Substitutions in a minibinder against a YdhG-like protein

The target is a YdhG-like domain-containing protein from Micrococcales. Its binding site is built mostly from strands and loops, and offers a mixture of aromatic, aliphatic and positively charged side chains.

Target sequence: MGEVSDYIAGLEAPDRDVMERIRARAVSLVPDAVEGVSYGMPALRYRDSPLLSIMKAKAHIGLYPYSPPVIEAVASELEGYSWAKGTIRFTPEHPLPDSLVDRIILLRRDEIDEKKKR

Starting minibinder, 77 residues: QVEIDEEGFVPQLMTYYDKAKKAKMSEEVLKQFEYFIQLAFAEGGGYDDLSKEDQRKAAALLQRNYRISEAYERAHQ

Predicted starting complex, target first:
């Protein structure tokens, strides 16, 4: 098992289930992504760059695409959510829509690909 | 002097971690950055979510290692 899968498996429902759904979507959308560690945290990594982390805090789950520009690009779709330059906050009771999660993942993938120019 | 980006504190810490890693600073320094990044996420993801003591420690880490990272880059240009 990978570092992200192990971290999520150690959480309790409903956090575990919501976070695993996002991990599975990310791996499906970006099959070359690998589980690893970035900044001491579990992270999906793509082409030697961090793609996505999903972390449980005291009162919410944080989705971290490692890119303030990606968060800015979807800001109009974040009405009703708390967010900052580096993280989007949500709860299992008010989950992020799958289409929004997918857009965030793919925007970050595209950002990494553009930086690598390959 | 480093100005704290209160709204983008975690990205700021990550930027300085990346600079420190590029400058090949010690594992102890990198672990200090990792600690504060993880602490900020655990407390809510922002500078204001940290205790005042942790705010001061994280700011001191940034200030100390910004100067070292800049000196290293300058010496190796």
């Amino acid at each position: 098992m990978g570092e992200v899968s192990d971290y999520i498996a150690g959480l309790e429902a409903p956090d575990r289930d919501v976070m695993e759904r996002i991990r599975a979507r990310a791996v499906s959308l970006v099959p070359d992504a690998v589980e690893g560690v970035s900044y001491g945290m579990p992270a999906l990594r793509y082409r030697d760059s961090p793609l996505l982390s999903i972390m449980k805090a005291k009162a919410h789950i944080g989705l971290y695409p490692y890119s303030p520009p990606v968060i800015e690009a979807v800001a109009s779709e974040l009405e009703g959510y708390s967010w900052a330059k580096g993280t989007i906050r949500f709860t299992p009771e008010h989950p992020l829509p799958d289409s929004l999660v997918d857009r965030i993942i793919l925007l970050r993938r595209d950002e990494i690909d553009e930086k690598k120019k390959r | 002097q480093v100005e704290i980006d209160e709204e983008g504190f975690v990205p700021q810490l990550m930027t300085y971690y990346d600079k420190a890693k590029k400058a090949k600073m010690s594992e102890e320094v990198l672990k200090q950055f990792e600690y504060f990044i993880q602490l900020a996420f655990a407390e809510g993801g922002g500078y204001d979510d940290l205790s005042k003591e942790d705010q001061r420690k994280a700011a001191a880490l940034l200030q100390r290692n910004y100067r070292i990272s800049e000196a290293y880059e300058r010496a190796h240009q």

In the starting design, binder helices 1 and 2 lie against target Y39, M41, Y64 and their neighbours, while polar contacts reach target K58, K85 and R89. All structures and binding effects described here are computed predictions, not experimental measurements. Each candidate carries a substitution in the binder and is compared with its parent, the best design up to that point.

1. Binder E34, in helix 2, rests against target Y39 and G40. What does E34P do to the interaction? It is predicted to loosen it, so the parent stays. Proline still meets Y39 but loses G40. It also lacks the backbone NH used in helical hydrogen bonding, so it probably disturbs helix 2 where that helix faces the target.

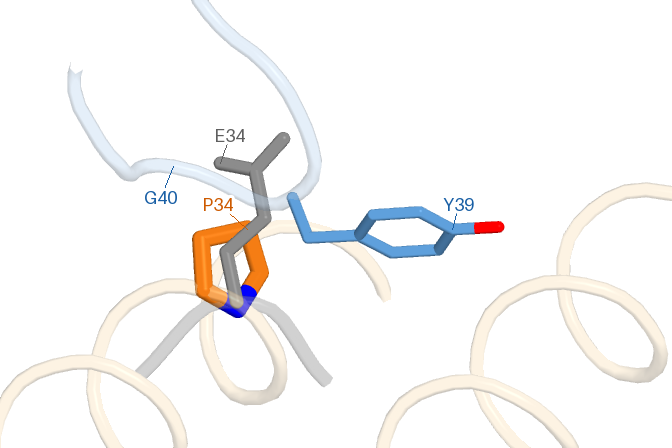
E34P beside target Y39 and G40, with the old side chain in gray, the new one in orange and target residues in blue. Here and below, any dashes link polar atoms that lie close in one sampled model; the text follows the consensus of the predictions, so the two can differ.

2. Binder E7 sits in a loop and only grazes target A84 and K85. Is the E7P variant a stronger binder than the parent, or a weaker one? Neither; it is predicted to bind about equally and is not kept. The backbone at P7 forms a hydrogen bond with the backbone of target K85. This loop seems to accommodate proline, but the new bond brings no evident advantage.

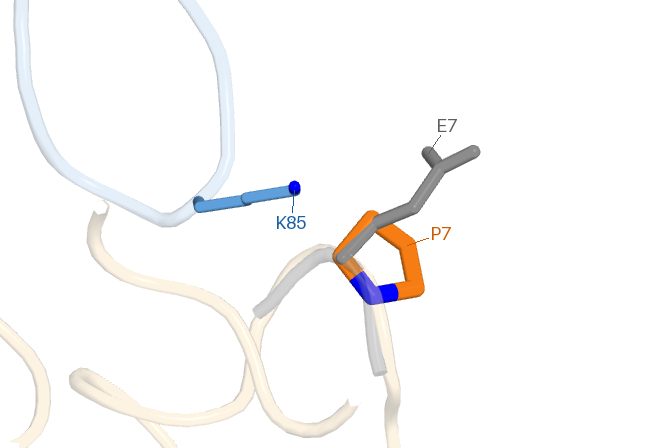
E7P with target K85.

3. Binder Q38, in helix 2, hydrogen-bonds to the backbone of target Y39 and G40 and leans on G40 and M41. Which way does binding move with Q38V? Predicted binding stays essentially flat, and the parent is retained. Valine makes only glancing contact with those residues, and binder P11 loses touch with target K85. Since a valine side chain cannot hydrogen-bond, the glutamine's bonds appear dispensable.

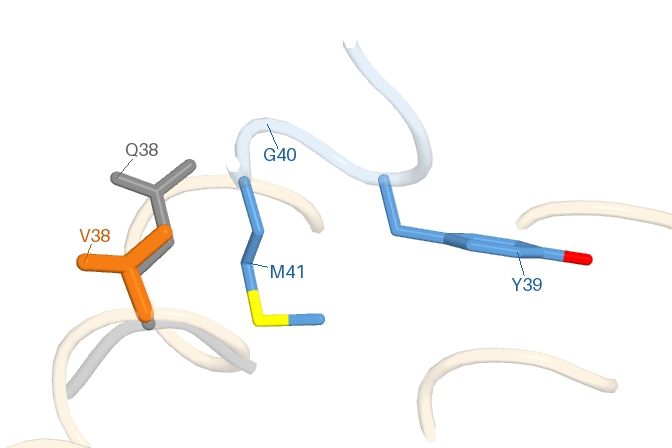
Q38V near target Y39, G40 and M41.

4. Q38R replaces the same glutamine, with its bonds to the backbone of target Y39 and G40, by a longer, positively charged residue. What is the verdict? Neutral: modelled binding is about unchanged, and Q38 stays. Arginine keeps a hydrogen bond to the G40 backbone and reaches target M55. That residues as different as valine and arginine both serve suggests a permissive position.

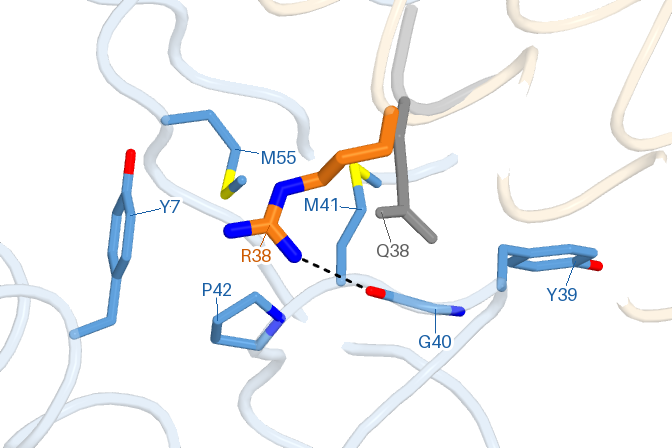
Q38R among target residues including Y39, G40, M41 and M55.

5. Binder V10, in helix 1, lies against target Y64. Is V10M better, worse or the same for binding? About the same in the prediction, so it is not carried forward. Methionine keeps the Y64 contact, while binder E7 settles against target K85 and binder F41 against target M55 and G62. Either hydrophobic side chain seems adequate beside the tyrosine, and the extra contacts add no clear benefit.

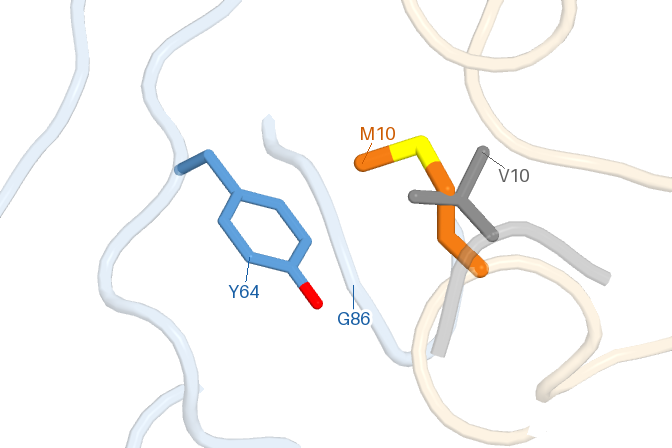
V10M with target Y64 and G86.

6. Binder F41, in helix 2, presses against target M41 and Y64. Is F41V a good or a bad idea for binding? A very good one: predicted affinity rises sharply, and this candidate becomes the parent. Valine retains both contacts and adds target M55, though binder P11 slips away from target K85. A likely reading is that the phenyl ring is too bulky for this hydrophobic patch, and a compact side chain lets the helix seat more comfortably.

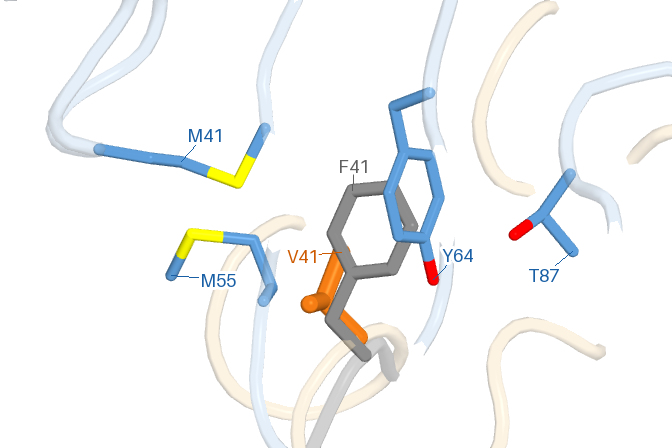
F41V with target M41, M55, Y64 and T87.

7. Binder G44, in the loop after helix 2, hydrogen-bonds through its backbone to target R89. How does G44T affect the interaction? It loosens the modelled interaction, and glycine stays. The R89 bond survives, but binder D5 loses its salt bridge to target K85, and binder P11 parts from target P68 and G86. New contacts from binder M14 to target Y64, and from binder Q38 to target Y39 and M41, do not compensate. Glycine may allow a loop shape that branched threonine resists, with effects across the interface.

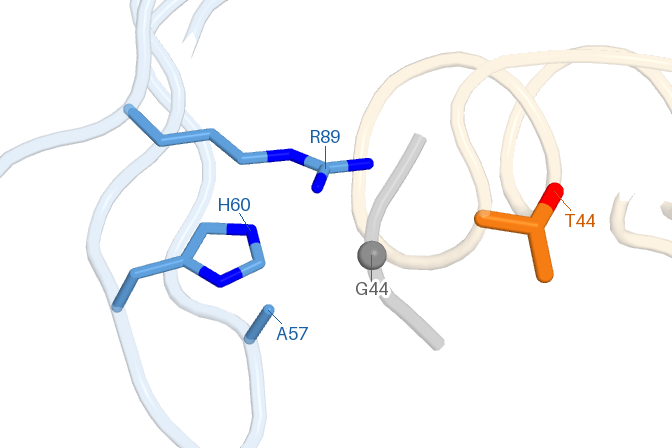
G44T near target A57, H60 and R89.

8. Binder P11, in helix 1, touches target P68 and G86. Does P11L make a stronger binder or a weaker one? Neither; computed binding is roughly equivalent, and the parent stands. Leucine holds on to P68 and trades G86 for target K85. Proline is apparently not essential here, and the exchange of contacts may simply balance out.

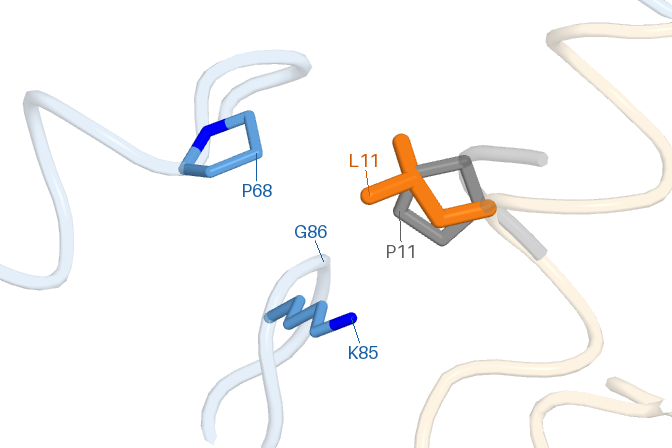
P11L with target P68, K85 and G86.

9. Binder I37, in helix 2, sits against target Y39. In which direction does I37F move binding? Steeply downward in the prediction, so isoleucine stays. Phenylalanine still touches Y39, but binder E34 loses its own contact with that tyrosine, and binder Q38 no longer rests on target G40. The large, rigid ring probably crowds this target loop and pushes the neighbouring binder residues off it.

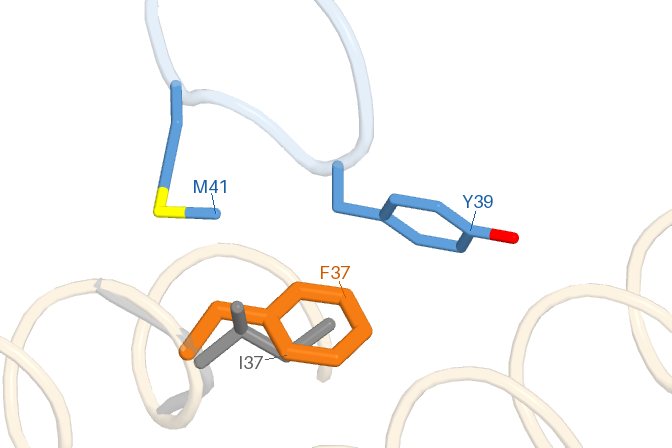
I37F beside target Y39 and M41.

10. Binder G46, a loop residue, just brushes target R89. What is the verdict on G46W? Unfavourable, with weaker predicted binding, and the candidate is set aside. Tryptophan spreads over target W83, A84, T87 and R89, so the contacts alone do not explain the decline. Losing glycine's backbone freedom may cost more than the added surface repays.

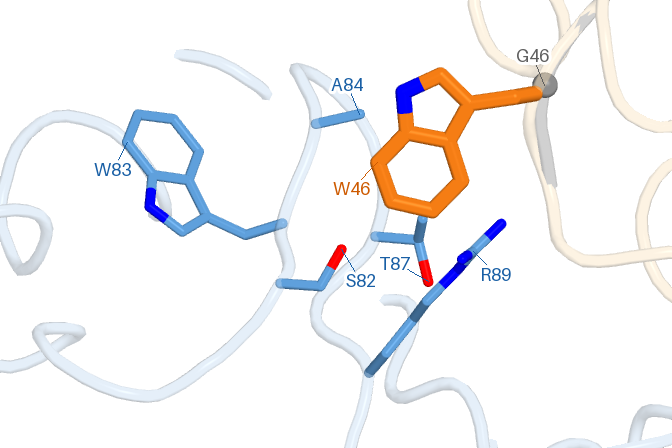
G46W with target S82, W83, A84, T87 and R89.

11. Binder E43, in helix 2, lies alongside target K58 and forms a salt bridge with it. Is E43Y better than the parent, worse or the same? Worse for predicted binding, so glutamate remains. Tyrosine still lies against the lysine but has no negative charge to pair with it. The charge, more than mere contact, seems to be what counts here.

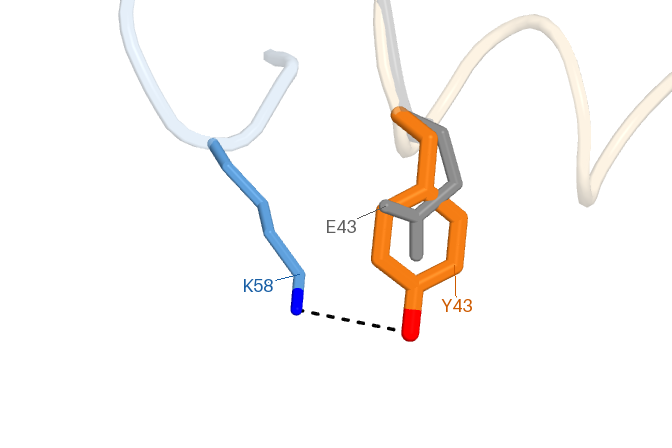
E43Y beside target K58.

12. Binder D5, in the loop before helix 1, touches target K85 and makes a salt bridge to it. Is D5A a good idea or a bad one? A bad one; computed binding drops, and aspartate is kept. Alanine makes no lasting contact with the target, and binder P11 also loses target P68. The charge pair probably helps tether this end of the binder, keeping nearby helix 1 in position.

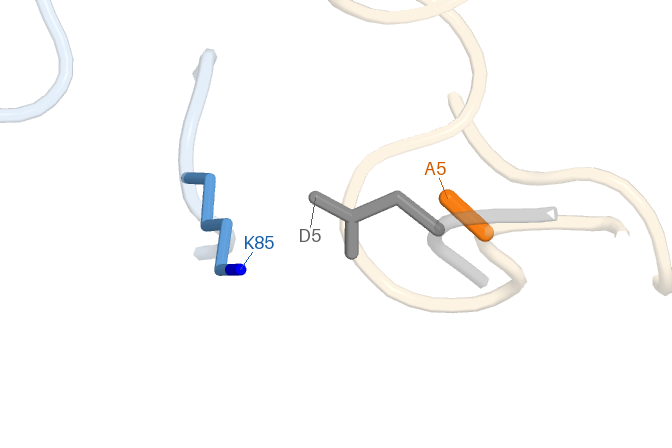
D5A beside target K85.

13. P11W puts a large aromatic residue in place of the helix 1 proline that meets target P68 and G86. What does it do to the interaction? It is predicted to tighten it, and the new parent carries P11W/F41V. Tryptophan keeps both contacts and adds target Y66 and K85. Its broad ring system seems able to span a surface that leucine covers only in part.

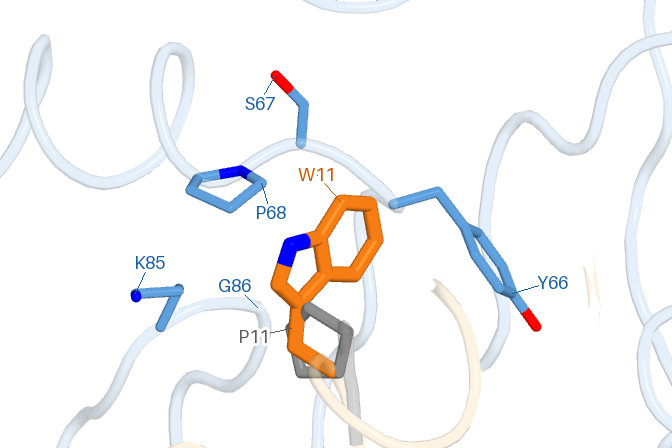
P11W with target Y66, S67, P68, K85 and G86.

14. In this parent, binder Q38 rests on target G40 and hydrogen-bonds to its backbone. Does Q38R give a stronger or a weaker binder in this setting? Neither; it is expected to bind comparably and is not adopted. Arginine preserves the G40 interactions and extends to target M41 and M55, while binder M14 and I37 also pick up target M41. As before, position 38 seems tolerant, and added contact need not mean added affinity.

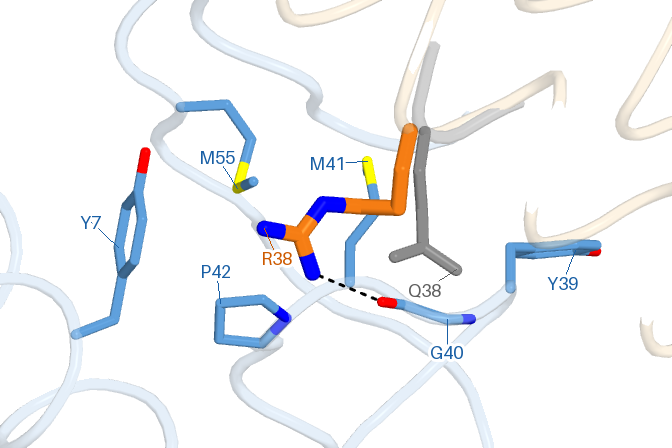
Q38R with nearby target residues, including G40, M41, P42 and M55.

15. Binder M14, in helix 1, nestles against target Y39 and Y66. Which way does binding go with M14Y? Downward, as modelled, so methionine stays. Tyrosine keeps both partners and adds target M41, which binder I37 now touches too. These contacts do not account for the loss, though a flexible methionine may fit between the target's rings with less strain than another ring does.

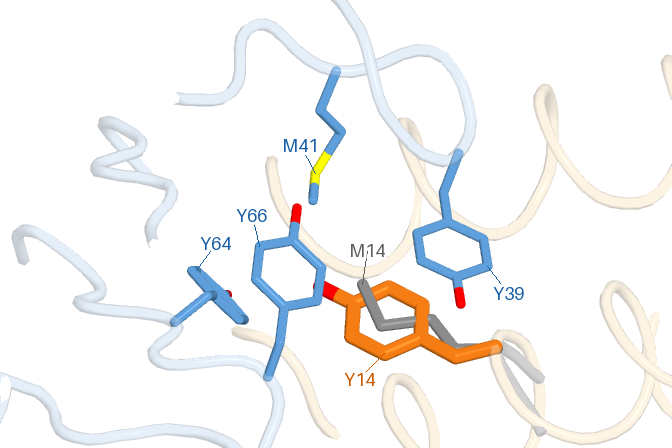
M14Y with target Y39, M41, Y64 and Y66.

16. Binder N65, in helix 3, has no persistent contact with the target. What is the verdict on N65T? Favourable: predicted binding improves, and the parent becomes P11W/F41V/N65T. Threonine does not engage the target either, although binder M14 gains contact with target M41. That contact also appears with Q38R without benefit, so the cause is unclear. An indirect effect on how the binder's helices fit together is possible.

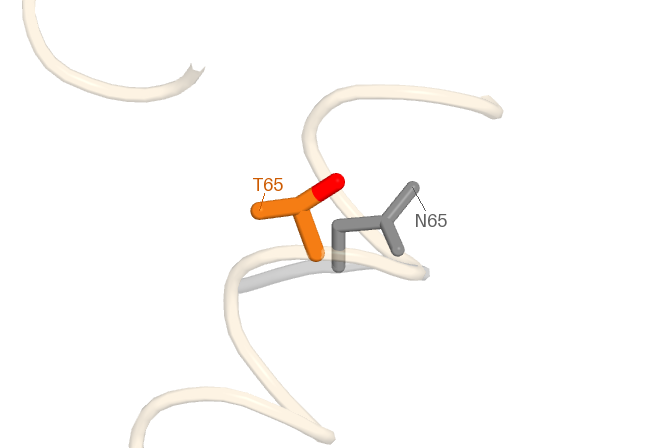
N65T, with no target residue close enough to be drawn.

17. Binder D18, in helix 1, touches target Y39 and hydrogen-bonds to it. Is D18E better, worse or the same for binding? Much the same by prediction, and the parent is unchanged. Glutamate reproduces both interactions, while binder M14 loses target M41. A carboxylate on either length of side chain seems able to partner the tyrosine.

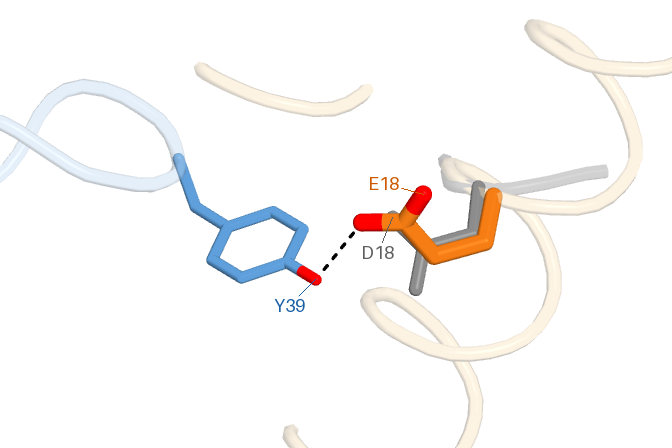
D18E beside target Y39.

18. Binder I37, in helix 2, now contacts both target Y39 and M41. Is I37L a good or a bad idea? Neither, really; predicted binding holds about steady, and isoleucine is retained. Leucine keeps Y39 but loses target M41, as does binder M14, and binder Q38 gives up its bond to the target G40 backbone. Taken with I37F, this suggests that the position accepts a reshaped aliphatic side chain of the same size far more readily than a bulkier ring.

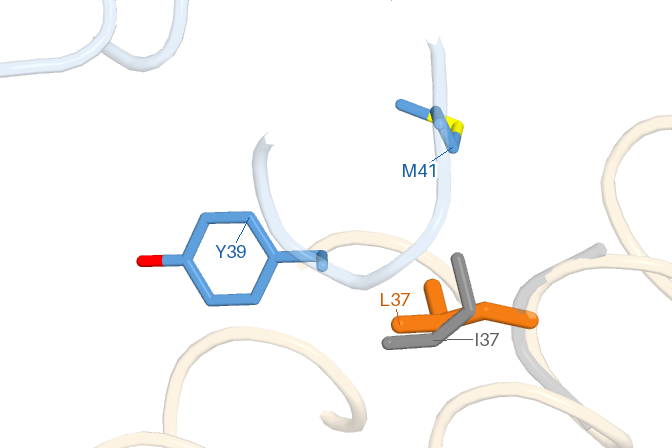
I37L beside target Y39 and M41.

The best design overall is P11W/F41V/N65T. It is predicted to bind far better than the starting design, and its interface is modelled with confidence.

Final sequence: QVEIDEEGFVWQLMTYYDKAKKAKMSEEVLKQFEYFIQLAVAEGGGYDDLSKEDQRKAAALLQRTYRISEAYERAHQ

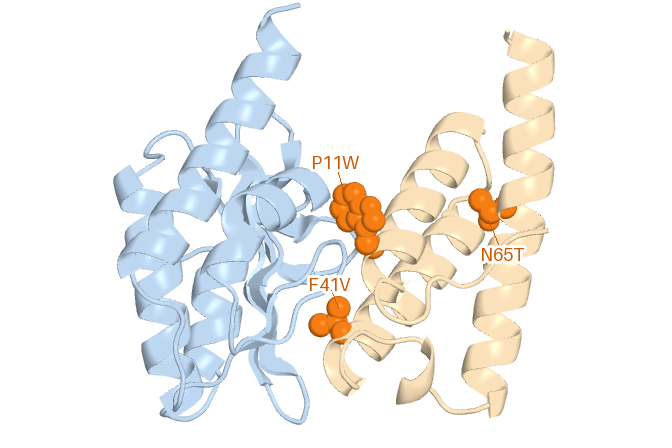
The final complex, with the target in pale blue, the binder in pale orange and the side chains that differ from the start as orange spheres.

The predictions favour a hydrophobic centre with side chains sized to each spot. Binder position 41 does much better with compact valine, which ends up against target M55 and Y64, than with phenylalanine. Position 11 rewards a broad tryptophan across target Y66, P68, K85 and G86. Around target Y39, the favoured binder residues are methionine at 14, isoleucine or leucine at 37 and either acidic residue at 18, with Y17 and E34 also in contact.

Around that centre, the predictions favour acidic binder residues at 5 and 43, paired with target K85 and K58. The backbone of binder A42 and G44 supplies hydrogen bonds to target K58 and R89, respectively, and glycine is preferred to the alternatives tried at 44 and 46. Away from the interface, threonine is favoured over asparagine at 65. Binder positions 7, 10 and 38 tolerate the substitutions tried without gaining from them. The choices to avoid in the binder, as modelled, are proline at 34, loss of the charge at 5 or 43, bulk in place of the glycines at 44 and 46, and aromatic rings at 14, 37 or 41.